Side-chain swaps in a minibinder against Vibrio CheW

The target is the chemotaxis protein CheW from Vibrio, possibly a single domain of it: MKLSGLRIEPTDKSTVVESEKYLEFKVDGKLFAYNINKVAEIMEFPEIESIPLSPEFLLGAINLRGNVIPIIDLAICLNRESNPVTAKTCVVISDVDYQGTVYKIGNKVDIVTRVMDIETGQIDQAPDLAGQLDHRVLVGVAKLDNRLLSILNVDKLMTYAQLAWLKESQFSDEQHLAQ

The starting binder is a 94-residue miniprotein: QKRRRKKIKKILKKAAEKLQNIDEDDFDEVFEEYYEEFKEEMGLDEDDEDIRDFFRLHLRNLFIQLKNAGDDEEIKEIFDDIVKNFFFVLRLLQ

A model of the two together, with the target as the first chain:
Amino acid sequence: MKLSGLRIEPTDKSTVVESEKYLEFKVDGKLFAYNINKVAEIMEFPEIESIPLSPEFLLGAINLRGNVIPIIDLAICLNRESNPVTAKTCVVISDVDYQGTVYKIGNKVDIVTRVMDIETGQIDQAPDLAGQLDHRVLVGVAKLDNRLLSILNVDKLMTYAQLAWLKESQFSDEQHLAQ
Amino acid sequence: QKRRRKKIKKILKKAAEKLQNIDEDDFDEVFEEYYEEFKEEMGLDEDDEDIRDFFRLHLRNLFIQLKNAGDDEEIKEIFDDIVKNFFFVLRLLQ
Repeated sequence: MKLSGLRIEPTDKSTVVESEKYLEFKVDGKLFAYNINKVAEIMEFPEIESIPLSPEFLLGAINLRGNVIPIIDLAICLNRESNPVTAKTCVVISDVDYQGTVYKIGNKVDIVTRVMDIETGQIDQAPDLAGQLDHRVLVGVAKLDNRLLSILNVDKLMTYAQLAWLKESQFSDEQHLAQ
Repeated sequence: QKRRRKKIKKILKKAAEKLQNIDEDDFDEVFEEYYEEFKEEMGLDEDDEDIRDFFRLHLRNLFIQLKNAGDDEEIKEIFDDIVKNFFFVLRLLQ
């Protein structure tokens, strides 16, 4: 006997709860998170070489197994104070989508703390605090237990001008996108 | 401490060898198998969601990068880096 044509269950479209995993981290004493699907690698903050005449947001670059990856001061991108490197400081290597091309960018963060499931309904839009944070960058705020997390769009953390600068300077992963 | 780290590295090495020979559809099954072995070695009677999720993240990175490795020397570099990064993250979680 075949069961083709048997309706097993109507889907409950109005009560389906979507959740995704987010990487939680700290920058300048504040908790942030972005989608873990954008995270390629988490590493201890390495010794890096500064780049002469580079913008303030660019700490330098590393050679990761033959790939040159720019290291970005995420605190500067968030208009916050940049903290000195400690034994807990991380680089979160992330896939950033810019104009349809994916670039690998290393973000300096003060510490990574956890991975968590966040339902879309748990993300509330913060009140507009006139010029405090670009709403393209801040997706919203999630309240989890006794913590408030600022949810970021990793693709928007850098301004269009900053991304264009990186592309012009060839800190892109363009040659690796094709293979 | 040193003995436990050495045993965990051995678990990850076995996982890396298996990951080189599977398709993406098989990844979660391999992850579950080696996470259980890792959890037993760590003495974790309950799942720790943070440790589980970071273990999965590092194992998936290993899977992706080993598929693109060209020779044994590159495989060793990838493995050593990802293992180092995993132990670094474990230190942060404690």

The site is mostly strand, with adjoining loops and a helix bearing Ile36. Binder helix 3 lies against the target's Lys21, Leu23, Ile36, Val39, Ile42, Arg114 and Val115. Helix 4 covers the target strand from Glu41 to Glu44 and reaches Arg65, Lys88, Cys90 and Ile111.

All structures and binding outcomes here come from a prediction model, not from measurement. Each variant carries one swap in the binder and is compared with the reference, the best design up to that point.

1. Owing to the swap of aspartate 53 to glutamate, the complex is predicted to strengthen. Both residues, on helix 3, form a salt bridge with target Lys21 and rest against Val115, though only aspartate also packs against the lysine. The extra methylene may let the carboxylate meet the lysine at a more comfortable angle. This variant becomes the reference.

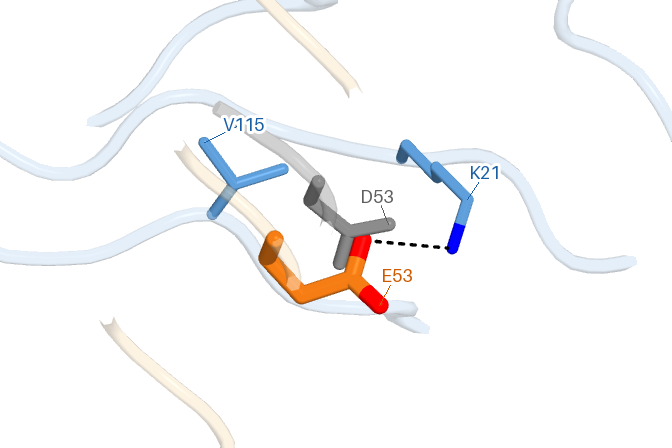
Aspartate 53 to glutamate near target Lys21 and Val115, with the old side chain gray, the new one orange and target residues blue. Dashes in these pictures mark polar contacts in a single prediction; the description keeps to bonds found in a majority of the models.

2. Per the model, asparagine 85 to tyrosine probably impairs recognition of the target severely. On helix 4, Asn85 hydrogen-bonds to target Glu41 and the backbone of Ile42, and lies against Ile42 and Met43. The variant cannot be placed reliably. A large ring presumably cannot reproduce the small amide's close polar fit.

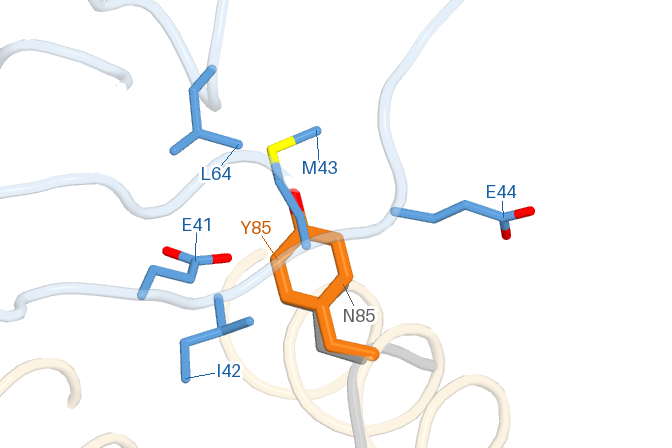
Asparagine 85 to tyrosine, overlaid on the reference pose, with target Glu41, Ile42 and Met43.

3. Consequence of aspartate replacing glutamate 77: predicted binding is preserved. This helix 4 residue leans on target Arg65 before and after, without a salt bridge, so its reach seems to matter little. The reference keeps Glu77.

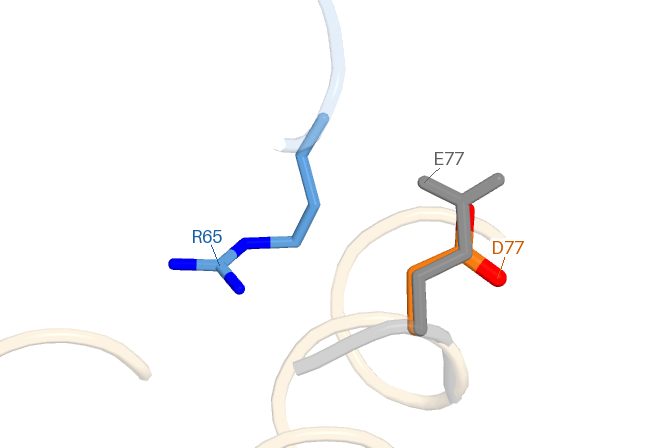
Glutamate 77 to aspartate beside target Arg65.

4. Owing to the swap of leucine 92 to tyrosine, the modelled complex weakens sharply. Leu92, near the end of helix 4, sits against target Lys88 and Ile111. Tyrosine keeps Lys88 and hydrogen-bonds to the Ala87 backbone, but leaves Ile111, and binder Arg91 loses its salt bridge to target Glu44. The ring may be too bulky to settle where leucine does.

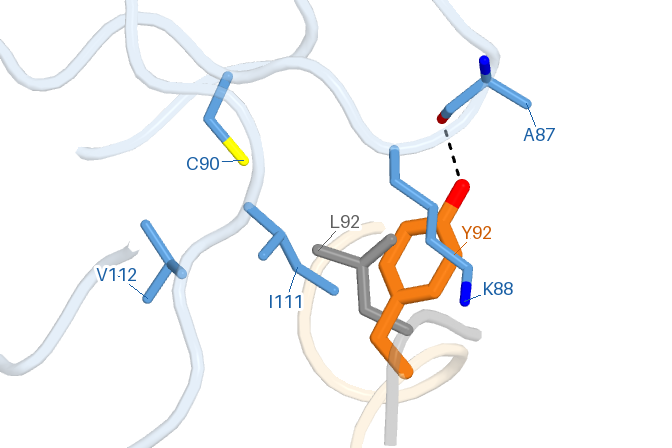
Leucine 92 to tyrosine with target Ala87, Lys88 and Ile111.

5. Per the model, glutamate 77 to serine probably leaves recognition intact. Even this short, neutral side chain touches target Arg65, suggesting that position 77 needs neither length nor charge. The swap is not carried forward.

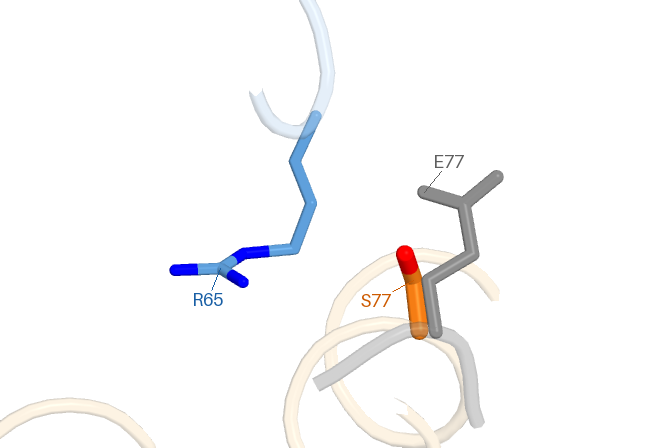
Glutamate 77 to serine beside target Arg65.

6. Consequence of changing phenylalanine 88 to asparagine: much weaker predicted binding. From helix 4, Phe88 covers target Met43, Glu44 and Cys90. With asparagine, no trustworthy arrangement of the complex emerges. A small polar amide is probably a poor substitute for a broad nonpolar face over methionine and cysteine.

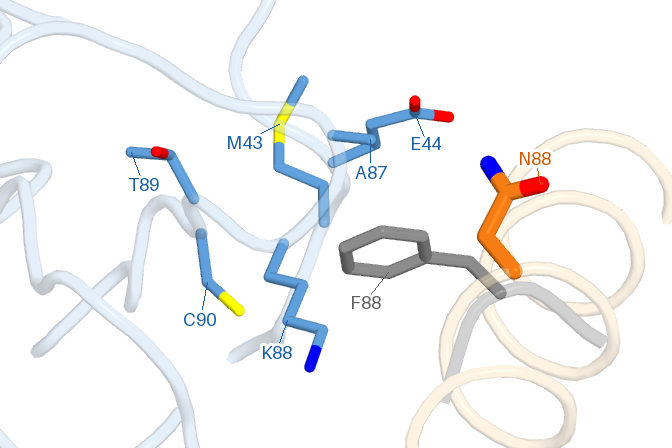
Phenylalanine 88 to asparagine, overlaid on the reference pose, with target Met43, Glu44 and Cys90.

7. With glutamine 65 swapped to isoleucine, the modelled complex holds about as before. The helix 3 glutamine hydrogen-bonds to the target's Ala40 backbone and Arg65, whereas isoleucine only grazes those residues and Glu41. Binder Ile82 gains packing against target Glu41, which may offset the loss. The reference keeps Gln65.

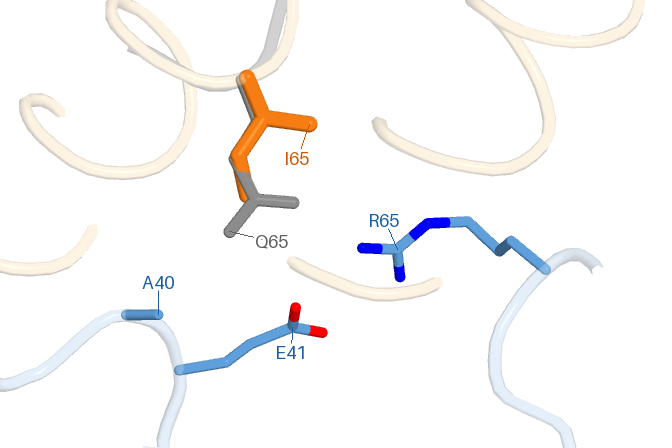
Glutamine 65 to isoleucine with target Ala40, Glu41 and Arg65.

8. Per the model, arginine 91 to glutamine probably leaves recognition unchanged. The salt bridge from helix 4 to target Glu44 disappears, and glutamine finds no lasting partner. That pair therefore seems dispensable, and its loss alone is unlikely to explain the Tyr92 result. Arg91 stays.

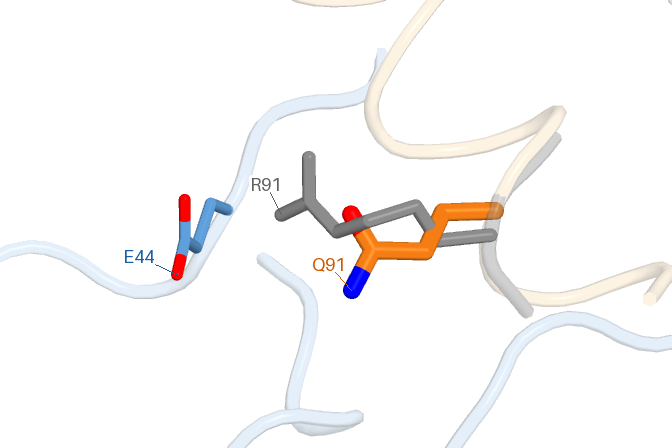
Arginine 91 to glutamine near target Glu44.

9. Consequence of changing arginine 60 to lysine: binding is expected to be preserved. Arg60, on helix 3, only brushes target Gly5, and lysine keeps the charge without any persistent contact. There appears to be little to lose here, and the reference stands.

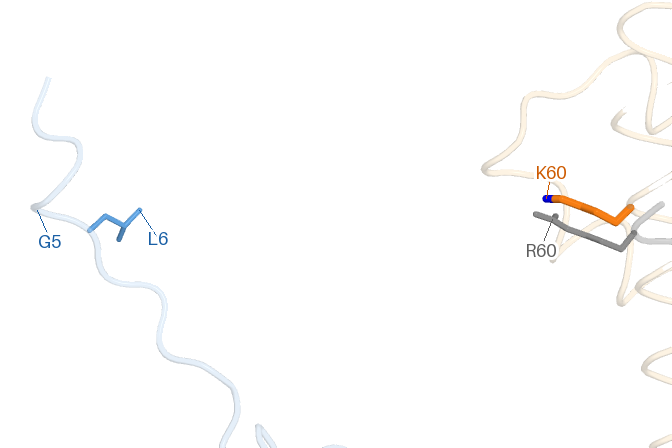
Arginine 60 to lysine near target Gly5 and Leu6.

10. Owing to the swap of aspartate 50 to tryptophan, the complex is predicted to weaken. Asp50, on helix 3, touches target Arg114, while tryptophan spreads over Leu23, Val112, Arg114 and Val115. The binder shifts, and its Asp81 gains packing on target Arg65. However, binder Phe54 leaves target Leu23 and Arg114, and the salt bridge from Glu53 to target Lys21 breaks. The indole seems to compete for surface that Phe54 already occupies.

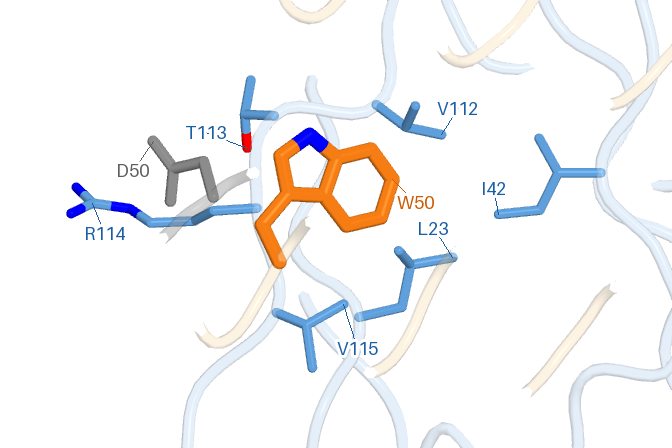
Aspartate 50 to tryptophan with target Leu23, Val112, Arg114 and Val115.

11. Per the model, glutamate 49 to glutamine probably leaves recognition as it is. Neither side chain at this helix 3 position stays in touch with the target, which fits the small effect of removing the charge. Glu49 is retained.

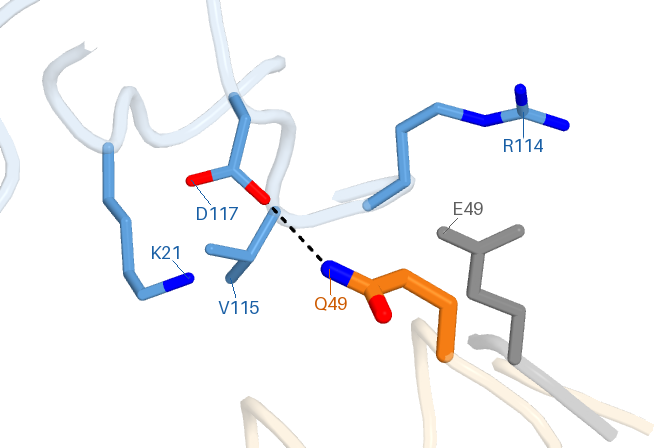
Glutamate 49 to glutamine with target Lys21, Arg114, Val115 and Asp117.

12. Consequence of changing leucine 57 to phenylalanine: strengthened binding in the prediction. In the reference, this helix 3 leucine meets target Ile36 and Ile42. Phenylalanine keeps both and also reaches Val39, plausibly filling this aliphatic patch more completely. The variant, carrying Glu53 and Phe57, becomes the reference.

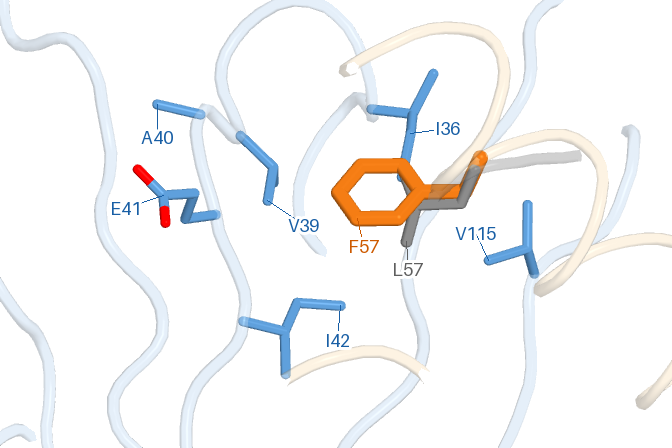
Leucine 57 to phenylalanine with target Ile36, Val39 and Ile42.

13. Owing to the swap of asparagine 85 to methionine, the modelled complex weakens greatly. The hydrogen bond to target Glu41 and the packing on Ile42 and Met43 vanish. The binder adopts a different pose, with Met85 against target Pro127. Since both a flexible chain and a ring fare badly, the position probably needs asparagine's small size, its hydrogen bonding, or both.

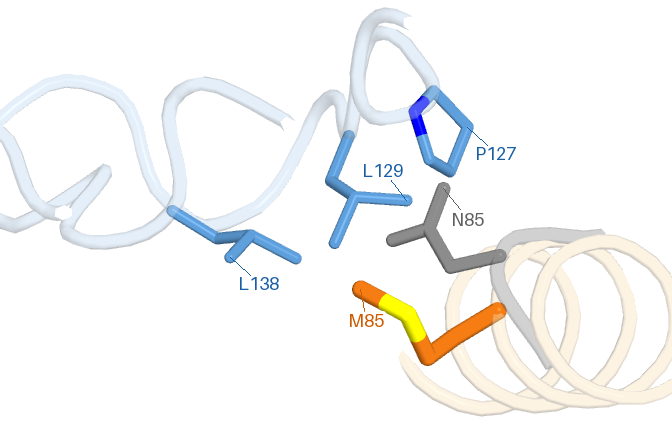
Asparagine 85 to methionine, with the earlier binder overlaid on the variant's pose, near target Pro127, Leu129 and Leu138.

14. Per the model, phenylalanine 88 to leucine probably impairs recognition drastically. The ring's packing on target Met43, Glu44 and Cys90 gives way to a complex with no dependable placement. Leucine is nonpolar, yet it fares badly as asparagine does, so the ring's size and flat shape likely matter beyond hydrophobicity.

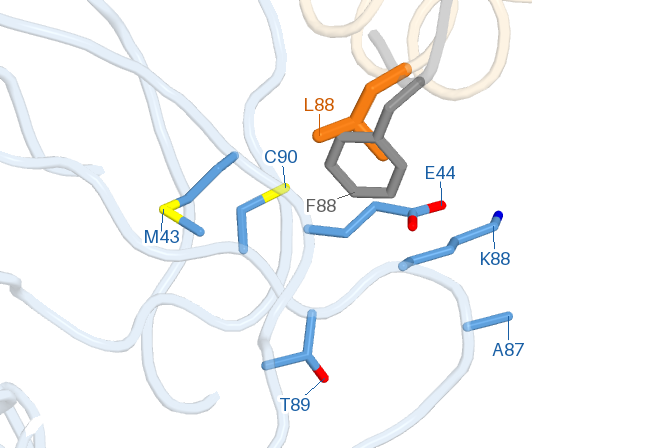
Phenylalanine 88 to leucine with target Met43, Glu44 and Cys90.

15. Consequence of changing isoleucine 78 to tryptophan: far weaker computed binding. Both residues lie against target Arg65 from helix 4, but other contacts rearrange. Binder Phe54, Glu77 and Asn85 lose their packing on target Thr113, Arg65 and Ile42, respectively, and binder Glu49 approaches the like-charged target Asp117. Binder Asp50 and Glu53 gain packing on target Arg114 and Lys21, apparently too little to compensate. The indole's bulk may disturb how both helices sit.

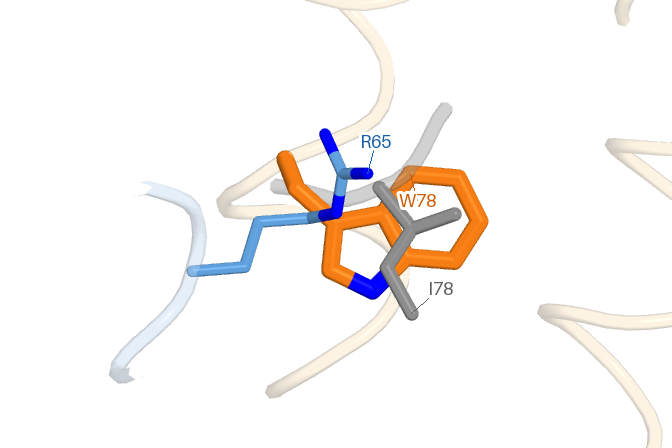
Isoleucine 78 to tryptophan, with the earlier binder overlaid on the variant's pose, beside target Arg65.

16. Owing to the swap of leucine 92 to phenylalanine, the complex is expected to weaken. Leucine here rests on target Lys88, and phenylalanine keeps that contact while adding Ala87, so the contacts do not explain the decline. Together with the larger drop for tyrosine, it suggests that an aromatic ring fits this spot poorly.

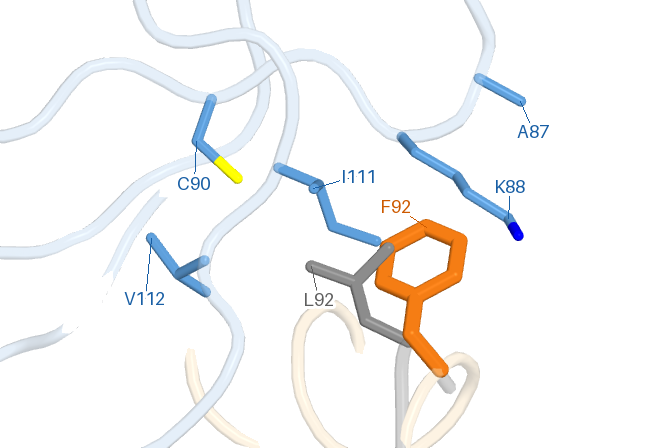
Leucine 92 to phenylalanine with target Ala87, Lys88 and Ile111.

17. Per the model, phenylalanine 57 to tyrosine probably impairs recognition heavily. Phe57 nestles against target Ile36, Val39 and Ile42, whereas the variant yields no credible binding position. The only addition is a hydroxyl, which may be crowded or left without a hydrogen-bond partner among these nonpolar side chains.

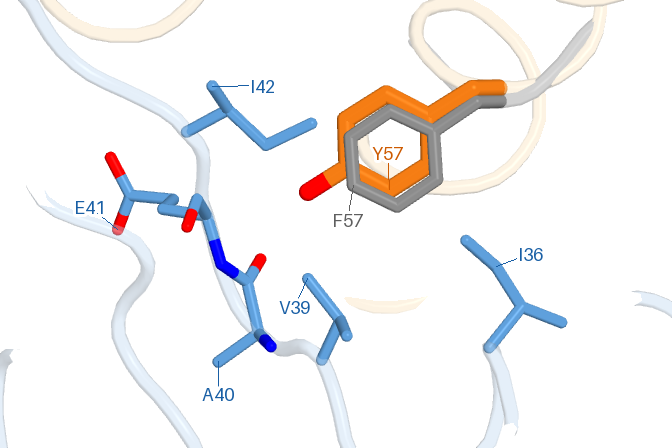
Phenylalanine 57 to tyrosine, overlaid on the reference pose, with target Ile36, Val39 and Ile42.

18. Consequence of changing glutamate 53 to asparagine: greatly weakened binding in the model. Glu53 forms a salt bridge with target Lys21 and touches Val115. Asparagine packs on both and hydrogen-bonds to Lys21, Asp117 and the Val115 backbone, while binder Arg56 no longer sits near the like-charged lysine. These apparent gains come without the salt bridge. Both aspartate and glutamate supply it, so negative charge is probably what this position needs.

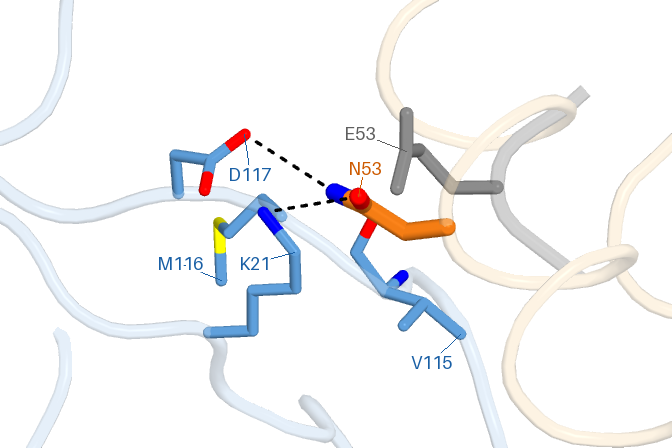
Glutamate 53 to asparagine with target Lys21, Val115 and Asp117.

The best design overall is variant 12, which combines aspartate 53 to glutamate with leucine 57 to phenylalanine. It is predicted to bind better than the start, and its interface is modelled with confidence: QKRRRKKIKKILKKAAEKLQNIDEDDFDEVFEEYYEEFKEEMGLDEDDEDIREFFRFHLRNLFIQLKNAGDDEEIKEIFDDIVKNFFFVLRLLQ

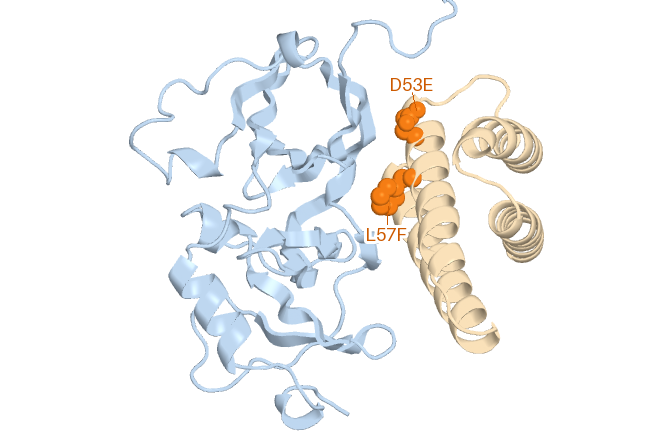
The whole final complex, with the target pale blue, the binder pale orange and the side chains that differ from the start as orange spheres.

On binder helix 3, the predictions favor an acid at 53, preferably glutamate, paired with target Lys21, and phenylalanine at 57 over target Ile36, Val39 and Ile42. Between them, Phe54 covers target Leu23, Ile42 and Val112 through Val115, although no swap tests it directly. On helix 4, they favor asparagine at 85 against target Glu41 to Met43, phenylalanine at 88 over target Met43, Glu44 and Cys90, isoleucine at 78 beside target Arg65, and leucine at 92 against target Lys88. The binder's Asn61 hydrogen bond to the target Ala40 backbone, Asp81 salt bridge to target Arg65 and Val89 packing on target Ile42 also belong to the interface but are untested.

Binder positions 49, 60, 65, 77 and 91 tolerate the swaps tried, with no clear predicted gain. The predictions argue against tryptophan at 50 or 78, aromatic rings at 92, a hydroxyl on the ring at 57, larger residues at 85, smaller ones at 88 and loss of the charge at 53. Extra contacts alone are a poor guide on this surface: the model favors side chains that match their patch without displacing their neighbors.